# Designing a minibinder against ribonuclease H

The target is ribonuclease H from Acidobacteriota.

Target sequence: MCKCVFQHTARFYLIFRRAAIVRLNLPCFYSRTCHAVFIRVRATLLSKYVTETTTQSPPRKKVKIYCDGSSLGNGQVASRAAGVALLGYKGFWRAVGEYLGRATNQQAEIAAAAVGLESLTEPCEVEIFTDSRYVVETMSGRFRKKANPDWWKRLDKAAARHQVKWQWTRGHDGHVVQEAADTAARRIAAAERVDESILLDAVDQVGTVED

Starting binder sequence: NLFYDPNGFRSKNPEPSDEEKELIKEILKEQKKKGIKIVWIQLEDQDPYYFDLEDPRVLKFIQ

Predicted starting complex, target first:
């Protein structure tokens, strides 16, 4: 049960309205492997477009993720757990969250990082902040993955396509983005669902913080 | 929306025009015929868009 909200400032740019594609590439070659291409499009003075194709990927986008998990009841039968991630890129923030139902605090903390990484549509450079030493030490290789194997499997899969740097941050230390993630996770757990208003409030709490 | 995907980070780009969307669609169709799986497309100096040609949303867009 994952939901995502986005805060953005819309601006329209008029680009040339009459386009012809000038193709400079060689004929298609059949391949047994998947290939990736980077195509740069430039408008011309005559309302044409020219393209430049390369096999070198563009630099990865740099994203910051602040995540937190909450479990009201900490894995007891009636427990209510949730994970939230706040993602920052070039001054924009968005939030994603998941209601986990019955789960421990540790499981919610793992899921919060996973849901954040899963929300990225392309390979990124990611700096992840969490107040969970359990997550940071385990993903940095200092703790073994003995408990919670399916939860770690999800997080490993979510992290695999990215370049991830794990950072510990103290909860409740006046860190506005970490506090916003903590508050949203507790509210989703209490509501037993991802209410879009909770995610919007978290993004509003962060405001215009540059990442 | 593939261009303002709430799960991505194309938030700084202006919304592509209908003409630009059609151009992107034609580029993606051509690359799919070549067996390409991943296409980044950069309009001018904007952040590149990322298209996975196995993603059902992308496949629907280029139909």
């Amino acid at each position: 049960m994952c939901k995502c909200v986005f805060q953005h400032t819309a601006r329209f740019y008029l680009i040339f309205r009459r386009a012809a594609i000038v193709r400079l590439n060689l004929p298609c070659f059949y391949s047994r492997t998947c290939h990736a291409v980077f195509i740069r499009v430039r408008a011309t003075l005559l309302s044409k477009y020219v393209t430049e194709t390369t096999t070198q990927s563009p630099p990865r986008k740099k994203v910051k993720i602040y995540c937190d998990g909450s479990s009201l009841g900490n894995g007891q039968v009636a427990s209510r757990a949730a994970g939230v991630a706040l993602l920052g890129y070039k001054g924009f923030w968005r939030a994603v969250g998941e209601y986990l139902g019955r789960a421990t605090n540790q499981q919610a903390e793992i899921a919060a990082a996973a849901v954040g990484l899963e929300s990225l549509t392309e390979p990124c450079e990611v700096e992840i902040f969490t107040d969970s030493r359990y997550v940071v030490e385990t993903m940095s290789g200092r703790f073994r993955k003995k408990a919670n194997p399916d939860w770690w499997k999800r997080l490993d899969k979510a992290a695999a396509r990215h370049q991830v740097k794990w950072q510990w941050t103290r909860g409740h230390d006046g860190h506005v983005v970490q506090e916003a993630a903590d508050t949203a996770a507790r509210r989703i757990a209490a509501a037993e669902r991802v209410d879009e208003s909770i995610l919007l409030d978290a993004v509003d709490q962060v405001g215009t913080v540059e990442d | 929306n593939l261009f303002y995907d709430p799960n991505g980070f194309r938030s700084k780009n202006p919304e592509p025009s209908d003409e630009e969307k059609e151009l992107i669609k034609e580029i993606l169709k051509e690359q799919k015929k070549k067996g390409i799986k991943i296409v980044w497309i950069q309009l001018e100096d904007q952040d590149p868009y990322y298209f996975d040609l196995e993603d059902p949303r992308v496949l629907k867009f280029i139909q």

All structures and binding effects here are computed and would need confirming by experiment.

## 1. F9E+I38M

True or false: F9E+I38M weakens predicted binding relative to the starting design, our baseline?

Result: True, by a wide margin. In the baseline, the binder's loop residue F9 rests against target V63 and Y89, while its strand residue I38 makes backbone hydrogen bonds with target H35 and V37. The variant cannot be placed reliably. Putting a charge against nonpolar side chains may be costly, but either swap could be responsible.

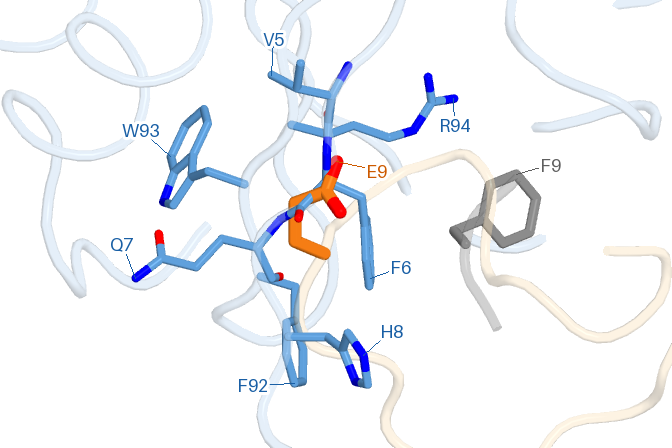
F9E overlaid on the baseline pose near target F92, W93 and R94, with the old side chain gray, the new one orange and target residues blue. In every panel, a dashed line is a polar contact in that particular model; a bond that most other predictions lack is treated as absent in the text.

## 2. K12E+E44D

Is K12E+E44D good or bad for binding?

Result: Bad, the prediction says. Binder K12 contacts target K90 and F92, and binder E44 lies along target V41, R42 and A43. These loop swaps reverse one charge and shorten one side chain, but no dependable structure shows what follows.

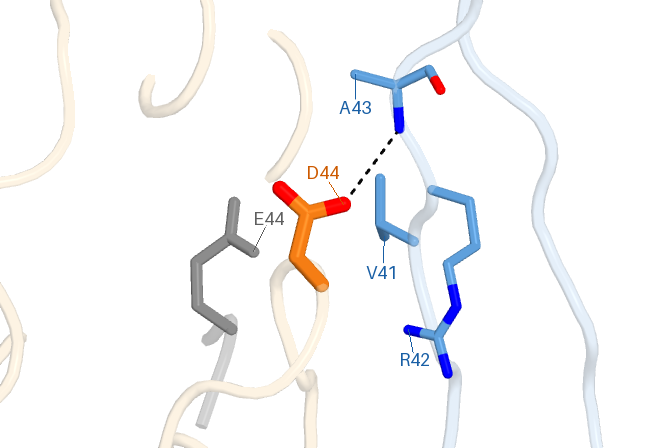
E44D beside target V41, R42 and A43.

## 3. K12E

Would K12E alone bind better or worse than the baseline?

Result: Worse, as modelled. The binder's lysine hydrogen-bonds to the backbone of target K90 and leans on K90 and F92, whereas glutamate only grazes F92. Binder D47 and P48 also lose hydrogen bonds. Lysine's reach and ability to donate a hydrogen bond probably help anchor this loop.

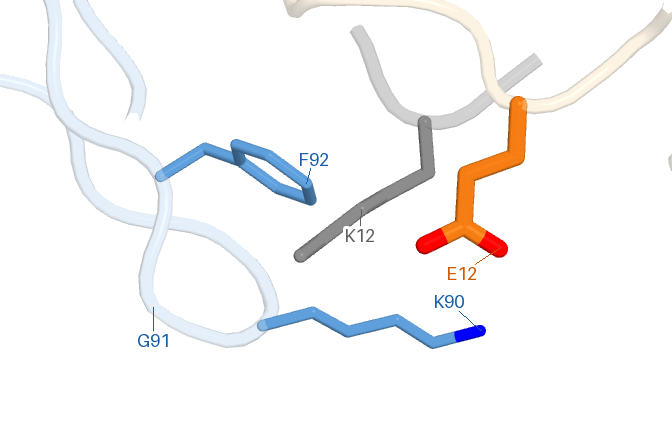
K12E near target K90, G91 and F92.

## 4. Q42F+E44Y

True or false: Q42F+E44Y strengthens binding?

Result: False; predicted binding gets much weaker. Binder Q42, in the first strand, pairs its backbone with target I39 and V41 and lies against F38 and R40. Binder E44 continues that pairing. Two aromatic rings may disturb it, though the variant's placement is uncertain.

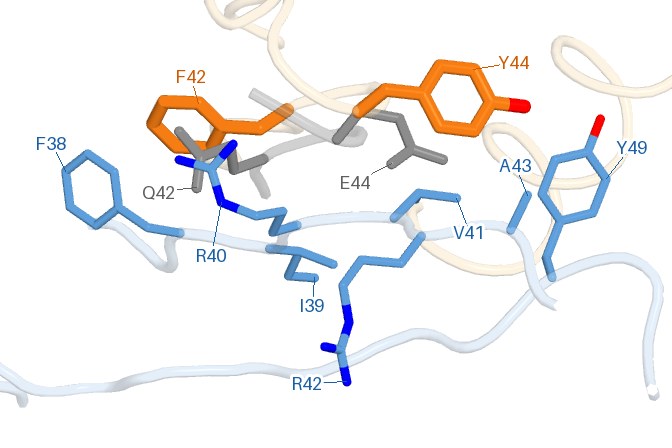
Q42F+E44Y with target F38 through A43 and Y49.

## 5. E20Q

Does E20Q retain, exceed or fall short of the baseline's binding?

Result: It is predicted to exceed it, and becomes the baseline. On the binder's first helix, E20 only brushes target Y49, while glutamine settles against it. A neutral amide may sit more comfortably beside that ring than a charged carboxylate. Binder N7 also gains hydrogen bonds to target E122, which may contribute.

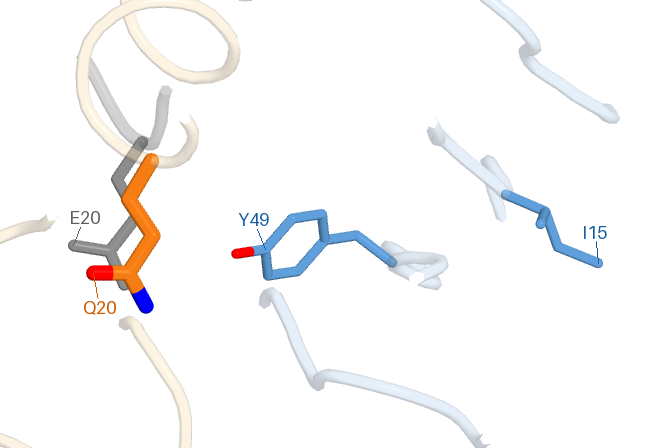
E20Q with target I15 and Y49.

## 6. E44Y

True or false: E44Y on its own makes a weaker binder?

Result: True; computed binding drops sharply. Tyrosine keeps the backbone pairing with target V41 and adds packing against A43 and Y49, but loses the hydrogen bond to A43's backbone. Binder Q20 also leaves target Y49, and binder N7 loses contacts. The added packing apparently cannot repay these losses.

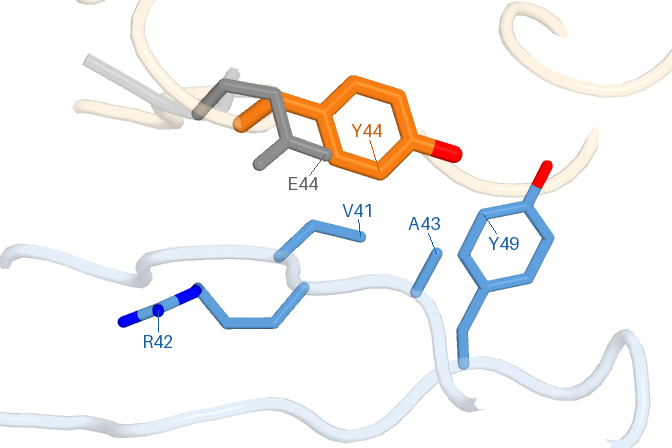
E44Y with target V41, R42, A43 and Y49.

## 7. P6I+I38Q

Good or bad for binding: P6I+I38Q?

Result: Predicted to be bad. Binder loop position 6 trades a backbone hydrogen bond to target T121 for contact with K61, and binder N7 loses a hydrogen bond to target E122. Glutamine at 38 keeps isoleucine's contacts with target H35, A36 and V37. The contact changes lie in the loop, but neither swap is tested alone.

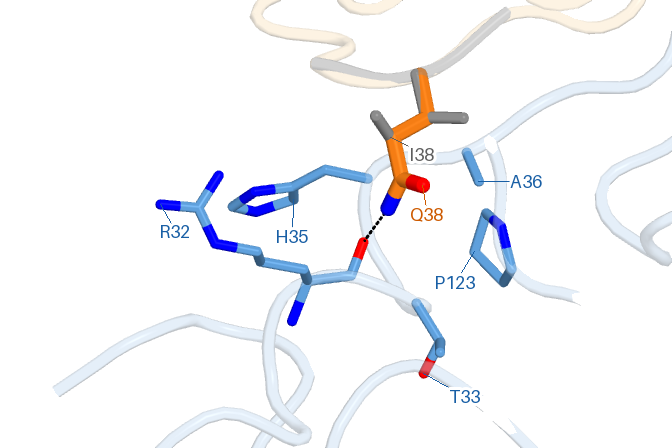
I38Q near target H35, A36 and P123.

## 8. P6H

Would P6H bind better or worse than the baseline?

Result: Neither; predicted binding is about the same, so proline stays. Histidine makes the same trade as isoleucine, giving up target T121 for K61. That trade alone therefore seems insufficient to explain the previous variant's loss.

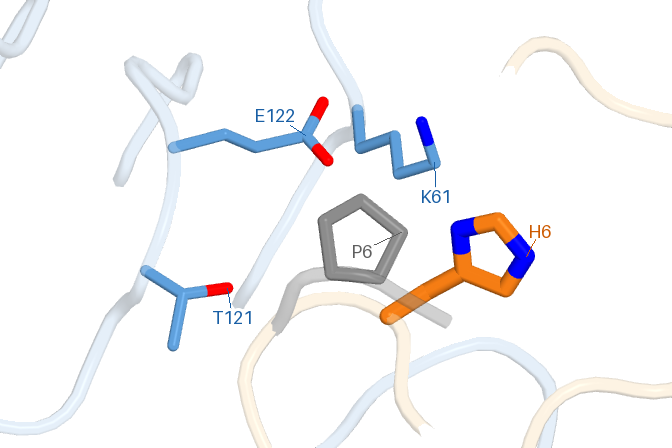
P6H with target K61, T121 and E122.

## 9. Y50W

True or false: Y50W strengthens binding?

Result: False; modelled binding is far weaker. From the binder's second strand, Y50 lies against target T121, E122 and P123 and hydrogen-bonds to R161. Tryptophan keeps only E122 and P123, while binder P6 and N7 lose hydrogen bonds to target T121. Although new contacts form elsewhere, tyrosine's smaller ring and hydroxyl seem to fit better.

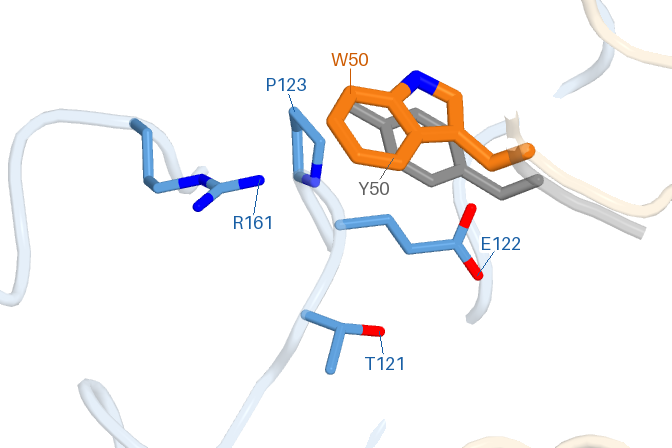
Y50W with target T121, E122, P123 and R161.

## 10. E44V

Does E44V retain, exceed or fall short of the baseline's binding?

Result: It falls far short in the prediction, with no trustworthy bound structure. Binder E44 rests on target R42 and hydrogen-bonds to the backbone of A43. Valine, like tyrosine, removes a flexible, negative side chain from beside a positive one, which may explain both losses.

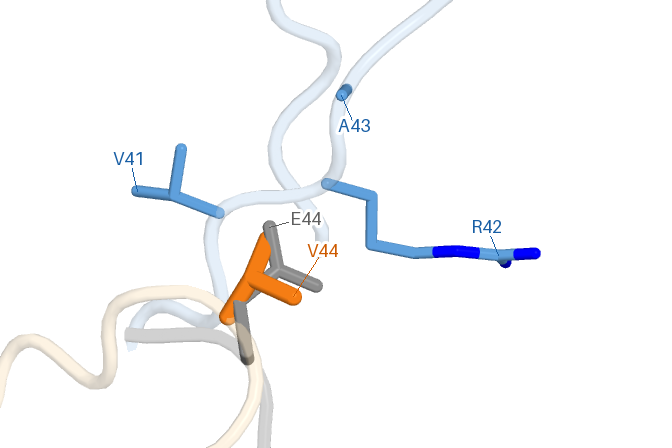
E44V beside target V41, R42 and A43.

## 11. F9W+D47L

True or false: F9W+D47L makes a weaker binder?

Result: True, and the predicted loss is large. Binder F9 nestles among target V63, L87, G88, Y89, F92 and R94, where tryptophan may be too bulky. Binder loop residue D47 makes a hydrogen bond to target Y89 and a salt bridge with K90, which leucine's side chain cannot do. Without a reliable structure, both explanations remain tentative.

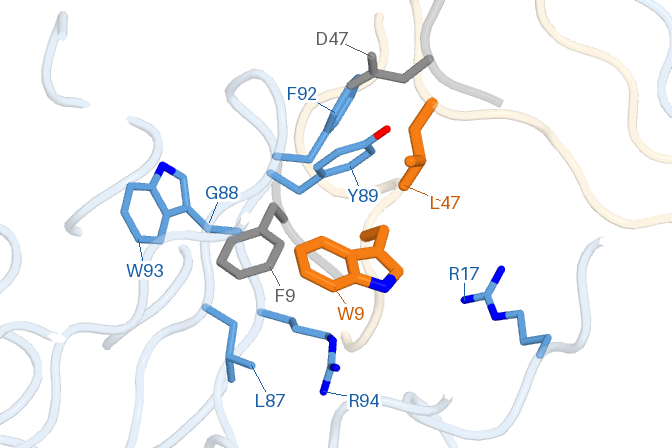
F9W+D47L with target L87, Y89, F92 and R94.

## 12. F9Y+Q42W

Is F9Y+Q42W good or bad for binding?

Result: Very bad, as computed, and the variant's position on the target is unclear. Tyrosine adds a hydroxyl to the closely surrounded binder position 9, and tryptophan adds bulk beside target F38 and R40. Either could cause crowding.

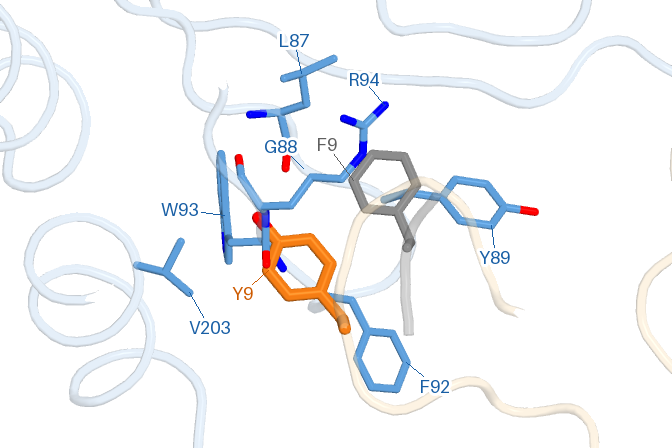
F9Y overlaid on the baseline pose near target L87, Y89, F92 and R94.

## 13. F9V+D47G

Would F9V+D47G bind better or worse than the baseline?

Result: It is expected to bind far worse, and no convincing complex emerges. Valine may be too short to reach phenylalanine's partners, while glycine removes the side chain that engages target Y89 and K90. Their effects cannot be separated.

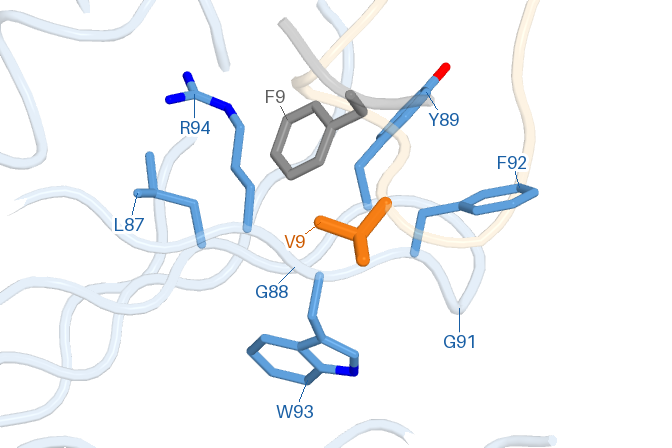
F9V overlaid on the baseline pose near target L87, Y89, F92 and R94.

## 14. L43V

True or false: L43V strengthens binding?

Result: False; predicted binding weakens. L43, in the binder's first strand, presses against target V41, which the shorter valine scarcely reaches. Binder N7 also loses hydrogen bonds to the backbone of target T121 and E122. Valine generally suits strands, but reach seems to matter more here.

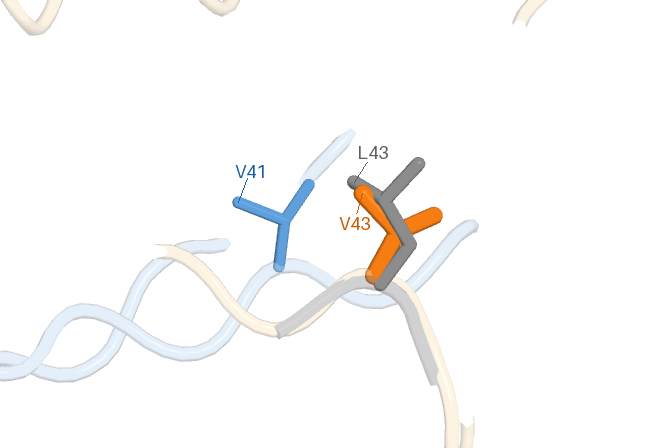
L43V beside target V41.

## 15. N7Y

Does N7Y retain, exceed or fall short of the baseline's binding?

Result: It retains it in the prediction, and the baseline stands. Binder loop residue N7 hydrogen-bonds with target R94, T121 and E122, whereas tyrosine simply rests on R94. Binder P6 and F9 lose contacts too. The contacts do not explain why this costs so little.

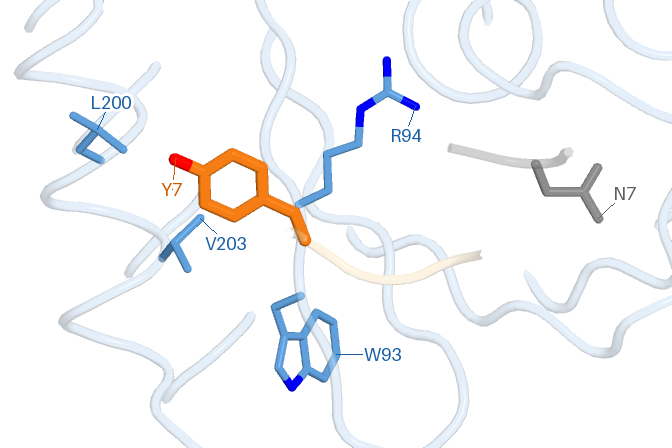
N7Y near target W93 and R94, with the old binder overlaid on the new pose.

## 16. D5E+F9L

True or false: D5E+F9L makes a weaker binder?

Result: False; predicted binding becomes far stronger, making this the baseline. Binder position 5 gives up a salt bridge with target K61 for packing against Y89 and a backbone hydrogen bond to T121. Leucine at 9 keeps only target F92 and R94. Nearby, binder Y4 gains target T121 and binder P6 gains target K61 and V63, though binder N7 loses L120 and T121. The loop appears to settle into a better fit, but neither swap can claim the credit alone.

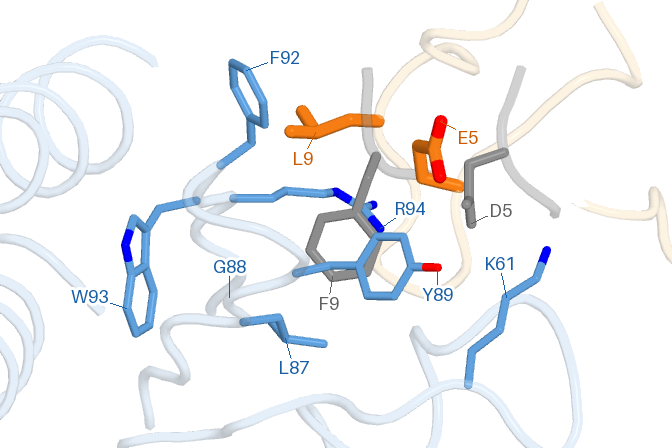
D5E+F9L with target K61, Y89, F92 and R94.

## What this target wants from a binder

The best design carries D5E+F9L+E20Q and is predicted to bind far better than the start.

Final sequence: NLFYEPNGLRSKNPEPSDEQKELIKEILKEQKKKGIKIVWIQLEDQDPYYFDLEDPRVLKFIQ

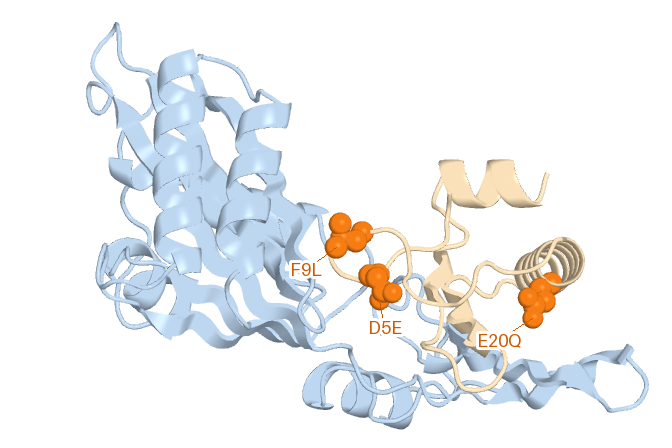
The final complex, with the target pale blue, the binder pale orange and the side chains changed by D5E+F9L+E20Q as orange spheres.

The modelled interface rests on backbone pairing between binder residues 37 to 44 and target H35 to V41. There, the predictions favor leucine's nonpolar reach at 43 and glutamate at 44, beside target R42. They also favor tyrosine at binder 50, near target P123, and neutral glutamine at binder 20, against target Y49. Binder Q42 and the salt-bridging D47 look worth keeping, though both are changed only alongside other swaps.

In the binder's opening loop, the predictions favor E5 together with L9, facing the target's Y89, F92 and R94, and lysine over glutamate at 12. Positions 6 and 7 tolerate histidine and tyrosine respectively, at least before that loop resettles.

The predictions argue against tyrosine or valine at binder 44, tryptophan at 50, valine at 43 and charge reversal at 12. Glutamate, tryptophan, tyrosine and valine at 9 also deserve caution, although each appears only with a second swap that could account for the loss.